Substitutions in a nanobody directed at a bacterial pleckstrin homology domain

An exposed β-strand asks a binder for precisely aligned backbone hydrogen bonds, while a neighbouring helix asks for side chains that fit a mixed nonpolar and charged surface. This site on the bacterial pleckstrin homology domain-containing protein of Ruthenibacterium lactatiformans posed both problems at once. Binding was never measured, and all structures and outcomes described here were computed.

Target sequence: MPYTEITGVEWRDVFDKGSRTWGTGTGKISSGTFTNDEFGAYRLYLHNRVRCAVVVRHGADETTVFNGETEEKTKEVYEELASRAKT

Starting nanobody (VHH): QVQLQESGGGLVMTGGSLRLSCAVSGRTSIPATVAWFRQAPGKEREFVSGMNWFRGNTYSADSVKDRFTISRDKTKNTVYLQMNSLKPEDTAVYYCAASNSVYFERRYEESFYSYWGQGTQVTVSS

This is the structural model for those sequences.
């Protein structure tokens, strides 16, 4: 992610991850490839107890969604990515 | 939820200046993209000037880029529009708008912005 061109960054207060199609999950972490109505297939890494997330558009038409261990850590990454997005 | 409140509008003579302010408040972080739009009587609302809040880069409509400057004060969570060399054609209601997204291709589109203030009237007389 960090070295791929980022074309869009969005904050979500609450994110609906949909269903896992490939990957692993624990009680604390959901990761892998998921599908939902909004994006279809996309990459996900979420701390399950944190409701907010960052949506990143990158590459040729790829979407990755993730959050940090807390809402505050998630905000920090969001702000950094938003400042770096292609303009 | 983000709340936007404009101020600073009023009546000014042709050639004059005004500075509009937009106070940004809410429950989450400041939206990543902020902008000003305007709507003259009988016309559609149009983009004026905008910026990436975190990076600080700005962009403006060609019709105002030499006269209007968007800026921000991170300490006050406030966005400004400095309007110089005002013309009667600048008469409009000016709206502050914001988005939680950065998406360069859509930055001019009204539909890209999710949060809107109530507007402040600017009237430029001859």

Residues are numbered sequentially along each chain, without an antibody scheme. Initially, the binder's CDR3 paired with a target strand, N100 and V102 forming backbone hydrogen bonds with target W11 and V9. In CDR2, binder F54 lay against target helix residues Y78, E79, A82 and S83. Each step made substitutions in the parent sequence, meaning the best binder so far.

The first step, F54→L + N100→S + F104→Y, decreased predicted affinity. It altered the binder's ring on the helix, a strand-pairing residue and a contact with target T87 together. The variant could not be placed reliably, so no single cause emerged, and the parent sequence was kept.

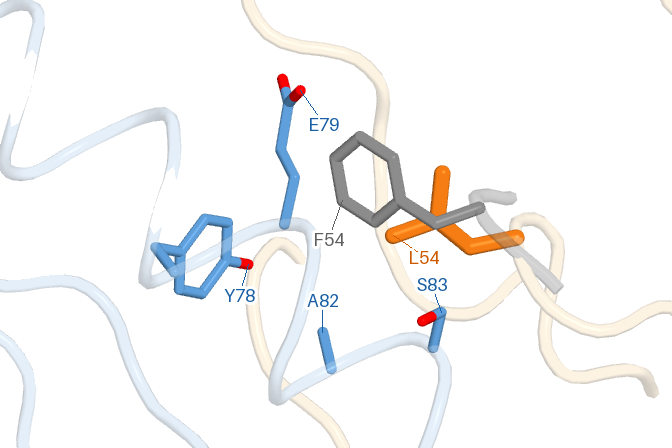
Binder F54→L beside target Y78, E79, A82 and S83, with the old side chain gray, the new one orange and target residues blue. Here and below, any dashes link polar atoms that lie close in one sampled model; the text goes by what most predictions agree on, which may be fewer bonds.

N100→K left predicted affinity about the same. Lysine preserved the backbone hydrogen bonds to target W11 and Y78, added packing against W11 and formed a salt bridge with target D13, while the backbone of binder T28 bonded to target K75. The cost of desolvating charges may have offset these additions. Asparagine was retained.

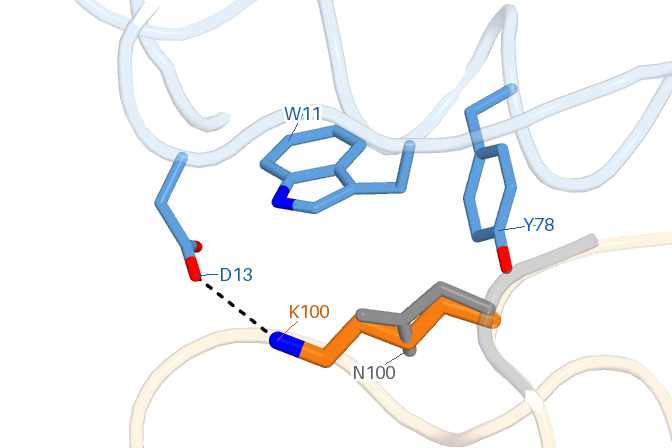
Binder N100→K with target W11, D13 and Y78.

The P31→F + F54→L variant was predicted to bind worse and was discarded. Binder P31 had only grazed target Y78, whereas F54 had covered a stretch of helix. Leucine may cover that surface less well than a flat ring, but the new geometry was uncertain and neither substitution was tested alone.

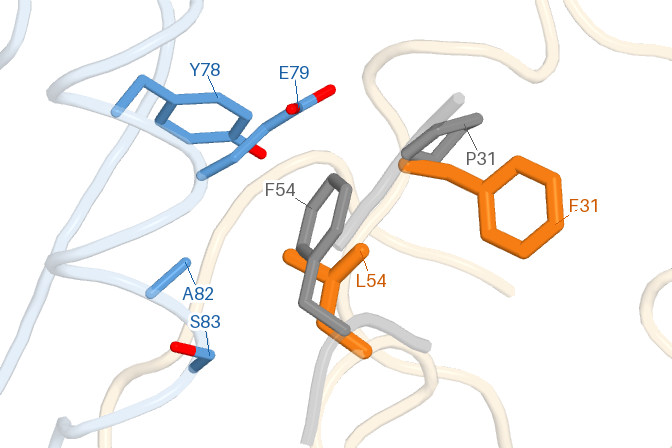
Binder P31→F + F54→L with target Y78, E79, A82 and S83.

S101→V was predicted to diminish binding and was not kept. Serine had rested against target E10, between the binder's two strand-pairing residues. No dependable complex was obtained with valine, whose larger, branched side chain may crowd the closely paired backbones.

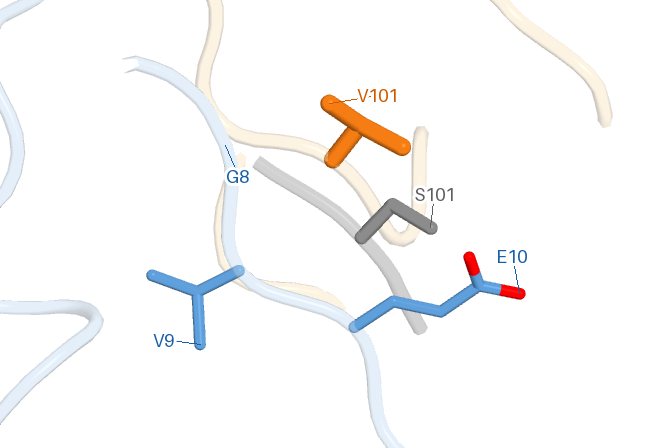
Binder S101→V beside target G8, V9 and E10.

With S29→G + R55→I, predicted affinity decreased, and the parent sequence stood. Binder S29 had made only marginal contact, but R55 had packed against target S83 and hydrogen-bonded to target T87 and the A85 backbone. Isoleucine's side chain cannot form such bonds, and glycine may loosen CDR1, although no trustworthy structure was available to support either explanation.

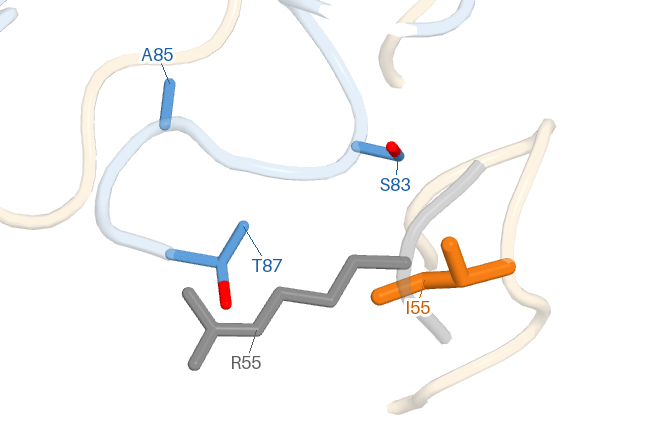
Binder R55→I with target S83, A85 and T87.

R27→T + I30→V + F104→L gave a nanobody predicted to bind worse, which was dropped. The two CDR1 residues had lightly brushed target K75 and Y78, respectively, and binder F104 had leaned on target T87. All three side chains became smaller, but their new contacts were unresolved.

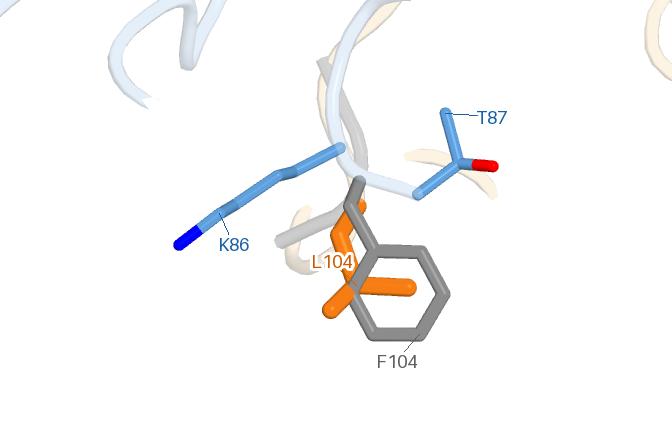
Binder F104→L near target K86 and T87.

S101→A was predicted to boost binding and entered the parent sequence. Alanine lay against target E10 just as serine had, so the contacts did not explain the gain. Together with the valine result, it suggested a snug position that suits a methyl group and has little use for a hydroxyl.

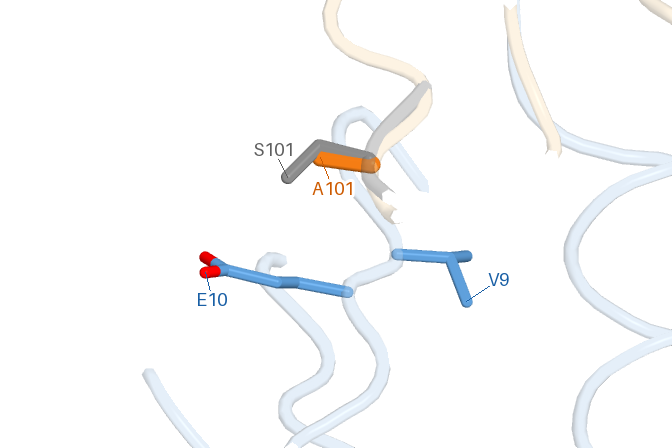
Binder S101→A beside target V9 and E10.

After R55→K + V102→T + Y103→I, predicted affinity decreased, and none was carried forward. Lysine still touched target S83 but lacked arginine's hydrogen bond to target T87. The more polar threonine kept the backbone pairing with target V9 yet lost valine's packing against target A82 and A85. Isoleucine scarcely reached target G8, where tyrosine had rested. New contact between binder N52 and target T87 apparently did not compensate.

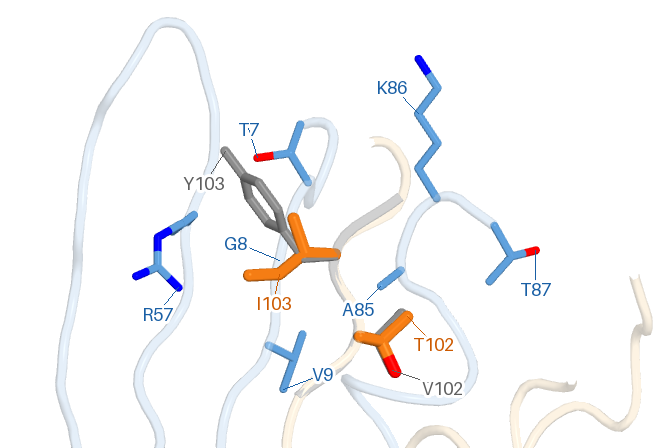
Binder V102→T + Y103→I with target residues including G8, V9, R57 and A85.

T28→H + R55→T + N100→A was predicted to diminish binding greatly and was rejected. In the parent sequence, binder T28 had hydrogen-bonded to target D13, R55 to target T87, and N100 through its backbone to target W11 and Y78. Several polar anchors may have been disturbed together, but the variant had no well-defined binding mode.

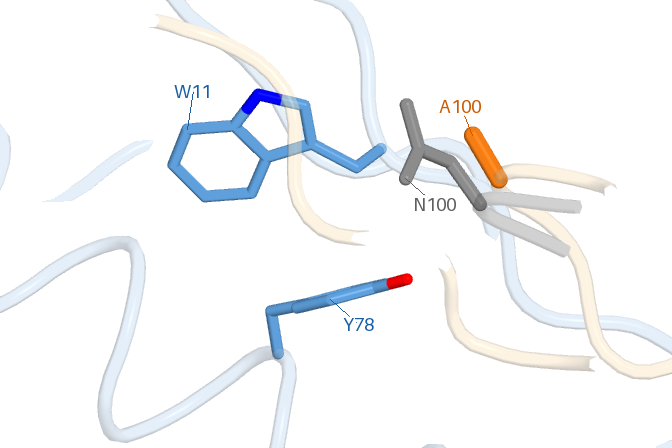
Binder N100→A with target W11 and Y78.

With P31→L + R55→N + F104→Y, predicted affinity increased greatly, and all three joined the parent sequence. Leucine, like proline, only skimmed target Y78. Asparagine exchanged arginine's hydrogen bond to target T87 for one to the backbone of target S83. Where phenylalanine had packed against target T87, tyrosine also contacted target T7 and K86 and paired its backbone with that of T7. Elsewhere, binder R27 gained salt bridges to target D13 and E71, and binder S29 a hydrogen bond to target K75. Longer strand pairing and closer CDR1 engagement plausibly helped, though no substitution could be credited alone.

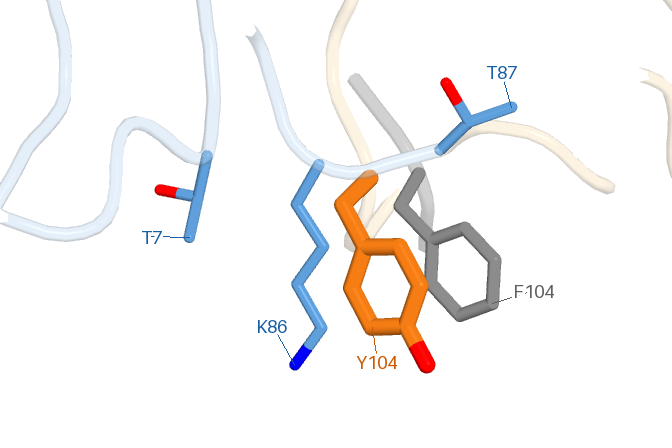
Binder F104→Y with target T7, K86 and T87.

The N100→T + Y104→F + S111→N variant was predicted to bind worse and was set aside. The backbone hydrogen bonds at binder positions 100 and 104 survived, and position 111 had no stable contact either way. However, phenylalanine lacked tyrosine's packing against target T7, and binder I30 lost its packing against target Y78, suggesting that fit around the paired strands also mattered.

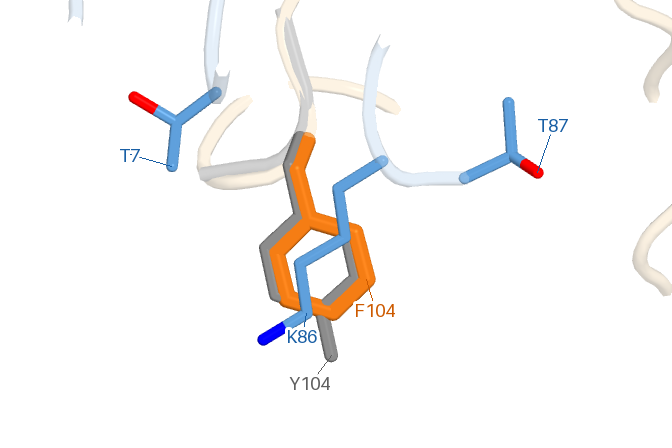
Binder Y104→F with target T7, K86 and T87.

S99→T + Y103→E increased predicted affinity, giving a new parent sequence. Tyrosine's contact with target G8 gave way to a salt bridge between glutamate and target R57, while binder N57 and Y59 stopped packing against target T87. Charge pairing was a plausible contributor, but binder T99, which like serine made no persistent target contact, could have acted through loop shape.

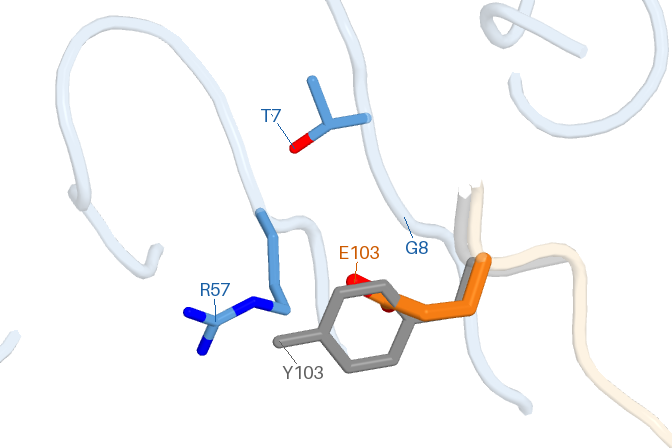
Binder Y103→E with target T7, G8 and R57.

N100→T + E103→Y was predicted to diminish binding, so the parent sequence remained. Threonine maintained the backbone bonds to target W11 and Y78, while tyrosine replaced the salt bridge with packing against target G8 and R57. Either the restored ring or threonine's branching could have been responsible.

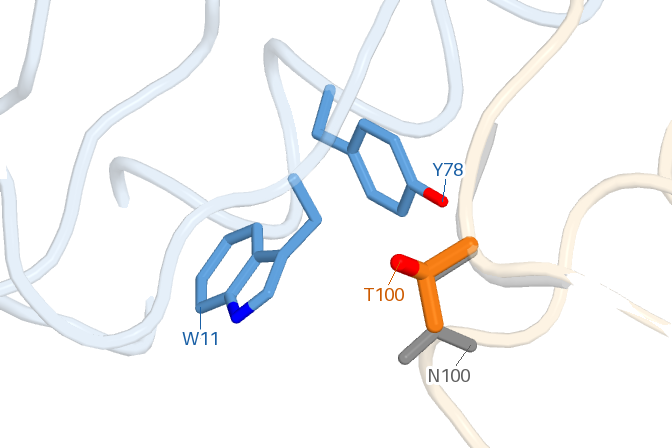
Binder N100→T beside target W11 and Y78.

F54→D caused a large decrease in predicted affinity and was discarded. Phenylalanine had spanned target Y78, E79, A82 and S83, and with aspartate no convincing arrangement was found. This single substitution probably both removed important nonpolar packing and brought a negative charge near target E79.

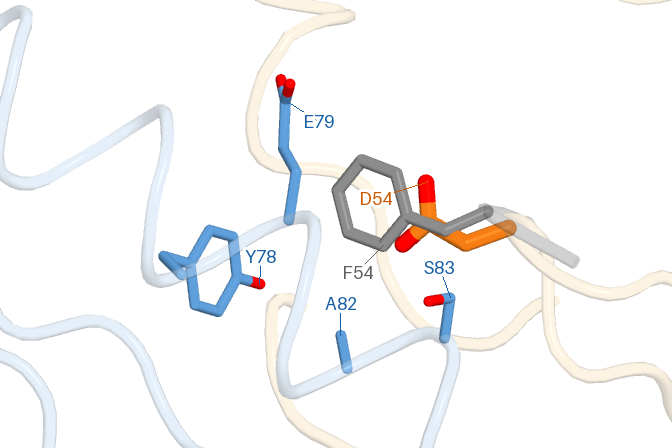
Binder F54→D with target Y78, E79, A82 and S83.

With N100→S + R107→L, the nanobody was predicted to bind worse, and neither substitution was kept. Serine preserved asparagine's backbone bonds, and leucine gave up only a faint contact with target T87. Farther away, binder I30 lost packing against target K75 and Y78, and binder Y104 lost its backbone bond to target T7. These losses seemed to outweigh new packing of binder Y59 and E103 against target T87 and G8, respectively.

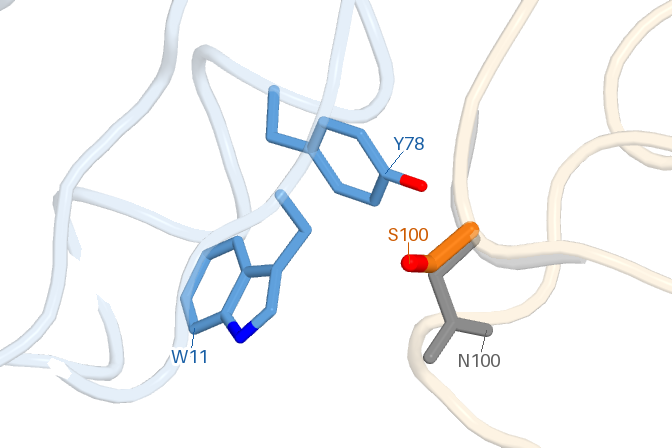
Binder N100→S with target W11 and Y78.

E103→Q left predicted affinity essentially unchanged, and glutamate stayed. The neutral glutamine lay against target G8 instead of forming a salt bridge with target R57, and binder Y59 regained contact with target T87. The salt bridge therefore appeared dispensable, perhaps because this packing made up for it.

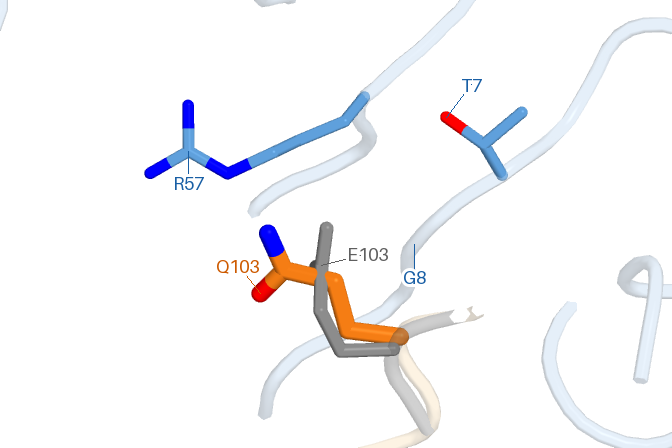
Binder E103→Q with target T7, G8 and R57.

The N100→Y + A101→N + E103→K variant was predicted to bind far worse and was rejected. Tyrosine retained the backbone bonds, and asparagine added a hydrogen bond to target E10, although in a position that seemed to prefer a small residue. Lysine replaced the salt bridge with a like charge near target R57. Repulsion probably contributed, but it was not tested in isolation.

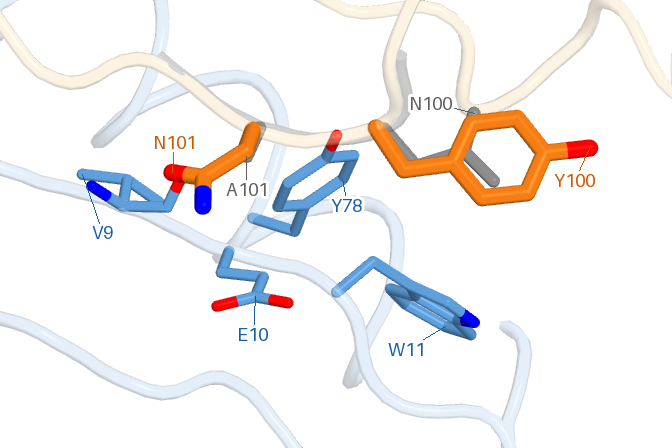
Binder N100→Y + A101→N with target V9, E10, W11 and Y78.

The best design overall carried P31→L + R55→N + S99→T + S101→A + Y103→E + F104→Y. It was predicted to bind far better than the starting nanobody, with a confidently modelled interface.

Final sequence: QVQLQESGGGLVMTGGSLRLSCAVSGRTSILATVAWFRQAPGKEREFVSGMNWFNGNTYSADSVKDRFTISRDKTKNTVYLQMNSLKPEDTAVYYCAATNAVEYERRYEESFYSYWGQGTQVTVSS

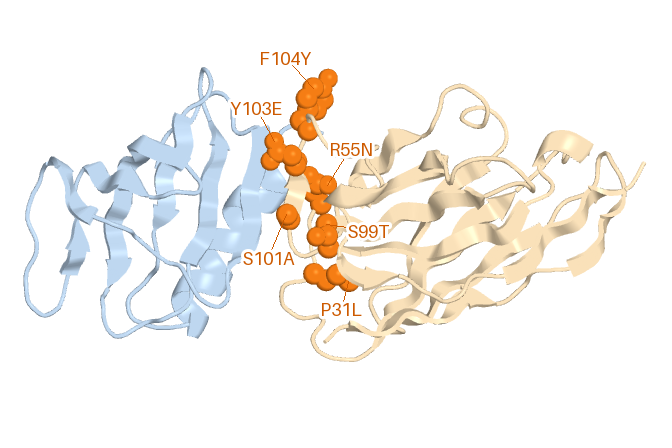
The whole final complex, with the target pale blue, the binder pale orange and side chains that differ from the start as orange spheres.

Overall, the predictions favored a CDR3 that paired its backbone with the target strand, joining binder positions 100, 102 and 104 to target W11, V9 and T7. Along this binder segment they favored asparagine or lysine at 100, a small alanine at 101, nonpolar valine at 102, glutamate or glutamine at 103, and tyrosine at 104. The target helix was held by the binder's aromatic F54, nonpolar I30, and hydrogen-bonding N52 and N55, while the positive binder R27 paired with target D13 and E71.

Single substitutions argued against aspartate at binder position 54 and valine at 101. Combined substitutions argued, less directly, against leucine at 54, threonine at 102, a positive charge facing target R57, and serine, threonine, alanine or tyrosine at 100. The predictions thus favored preserving strand pairing and helix packing together, since an added salt bridge or hydrogen bond did not by itself guarantee higher predicted affinity.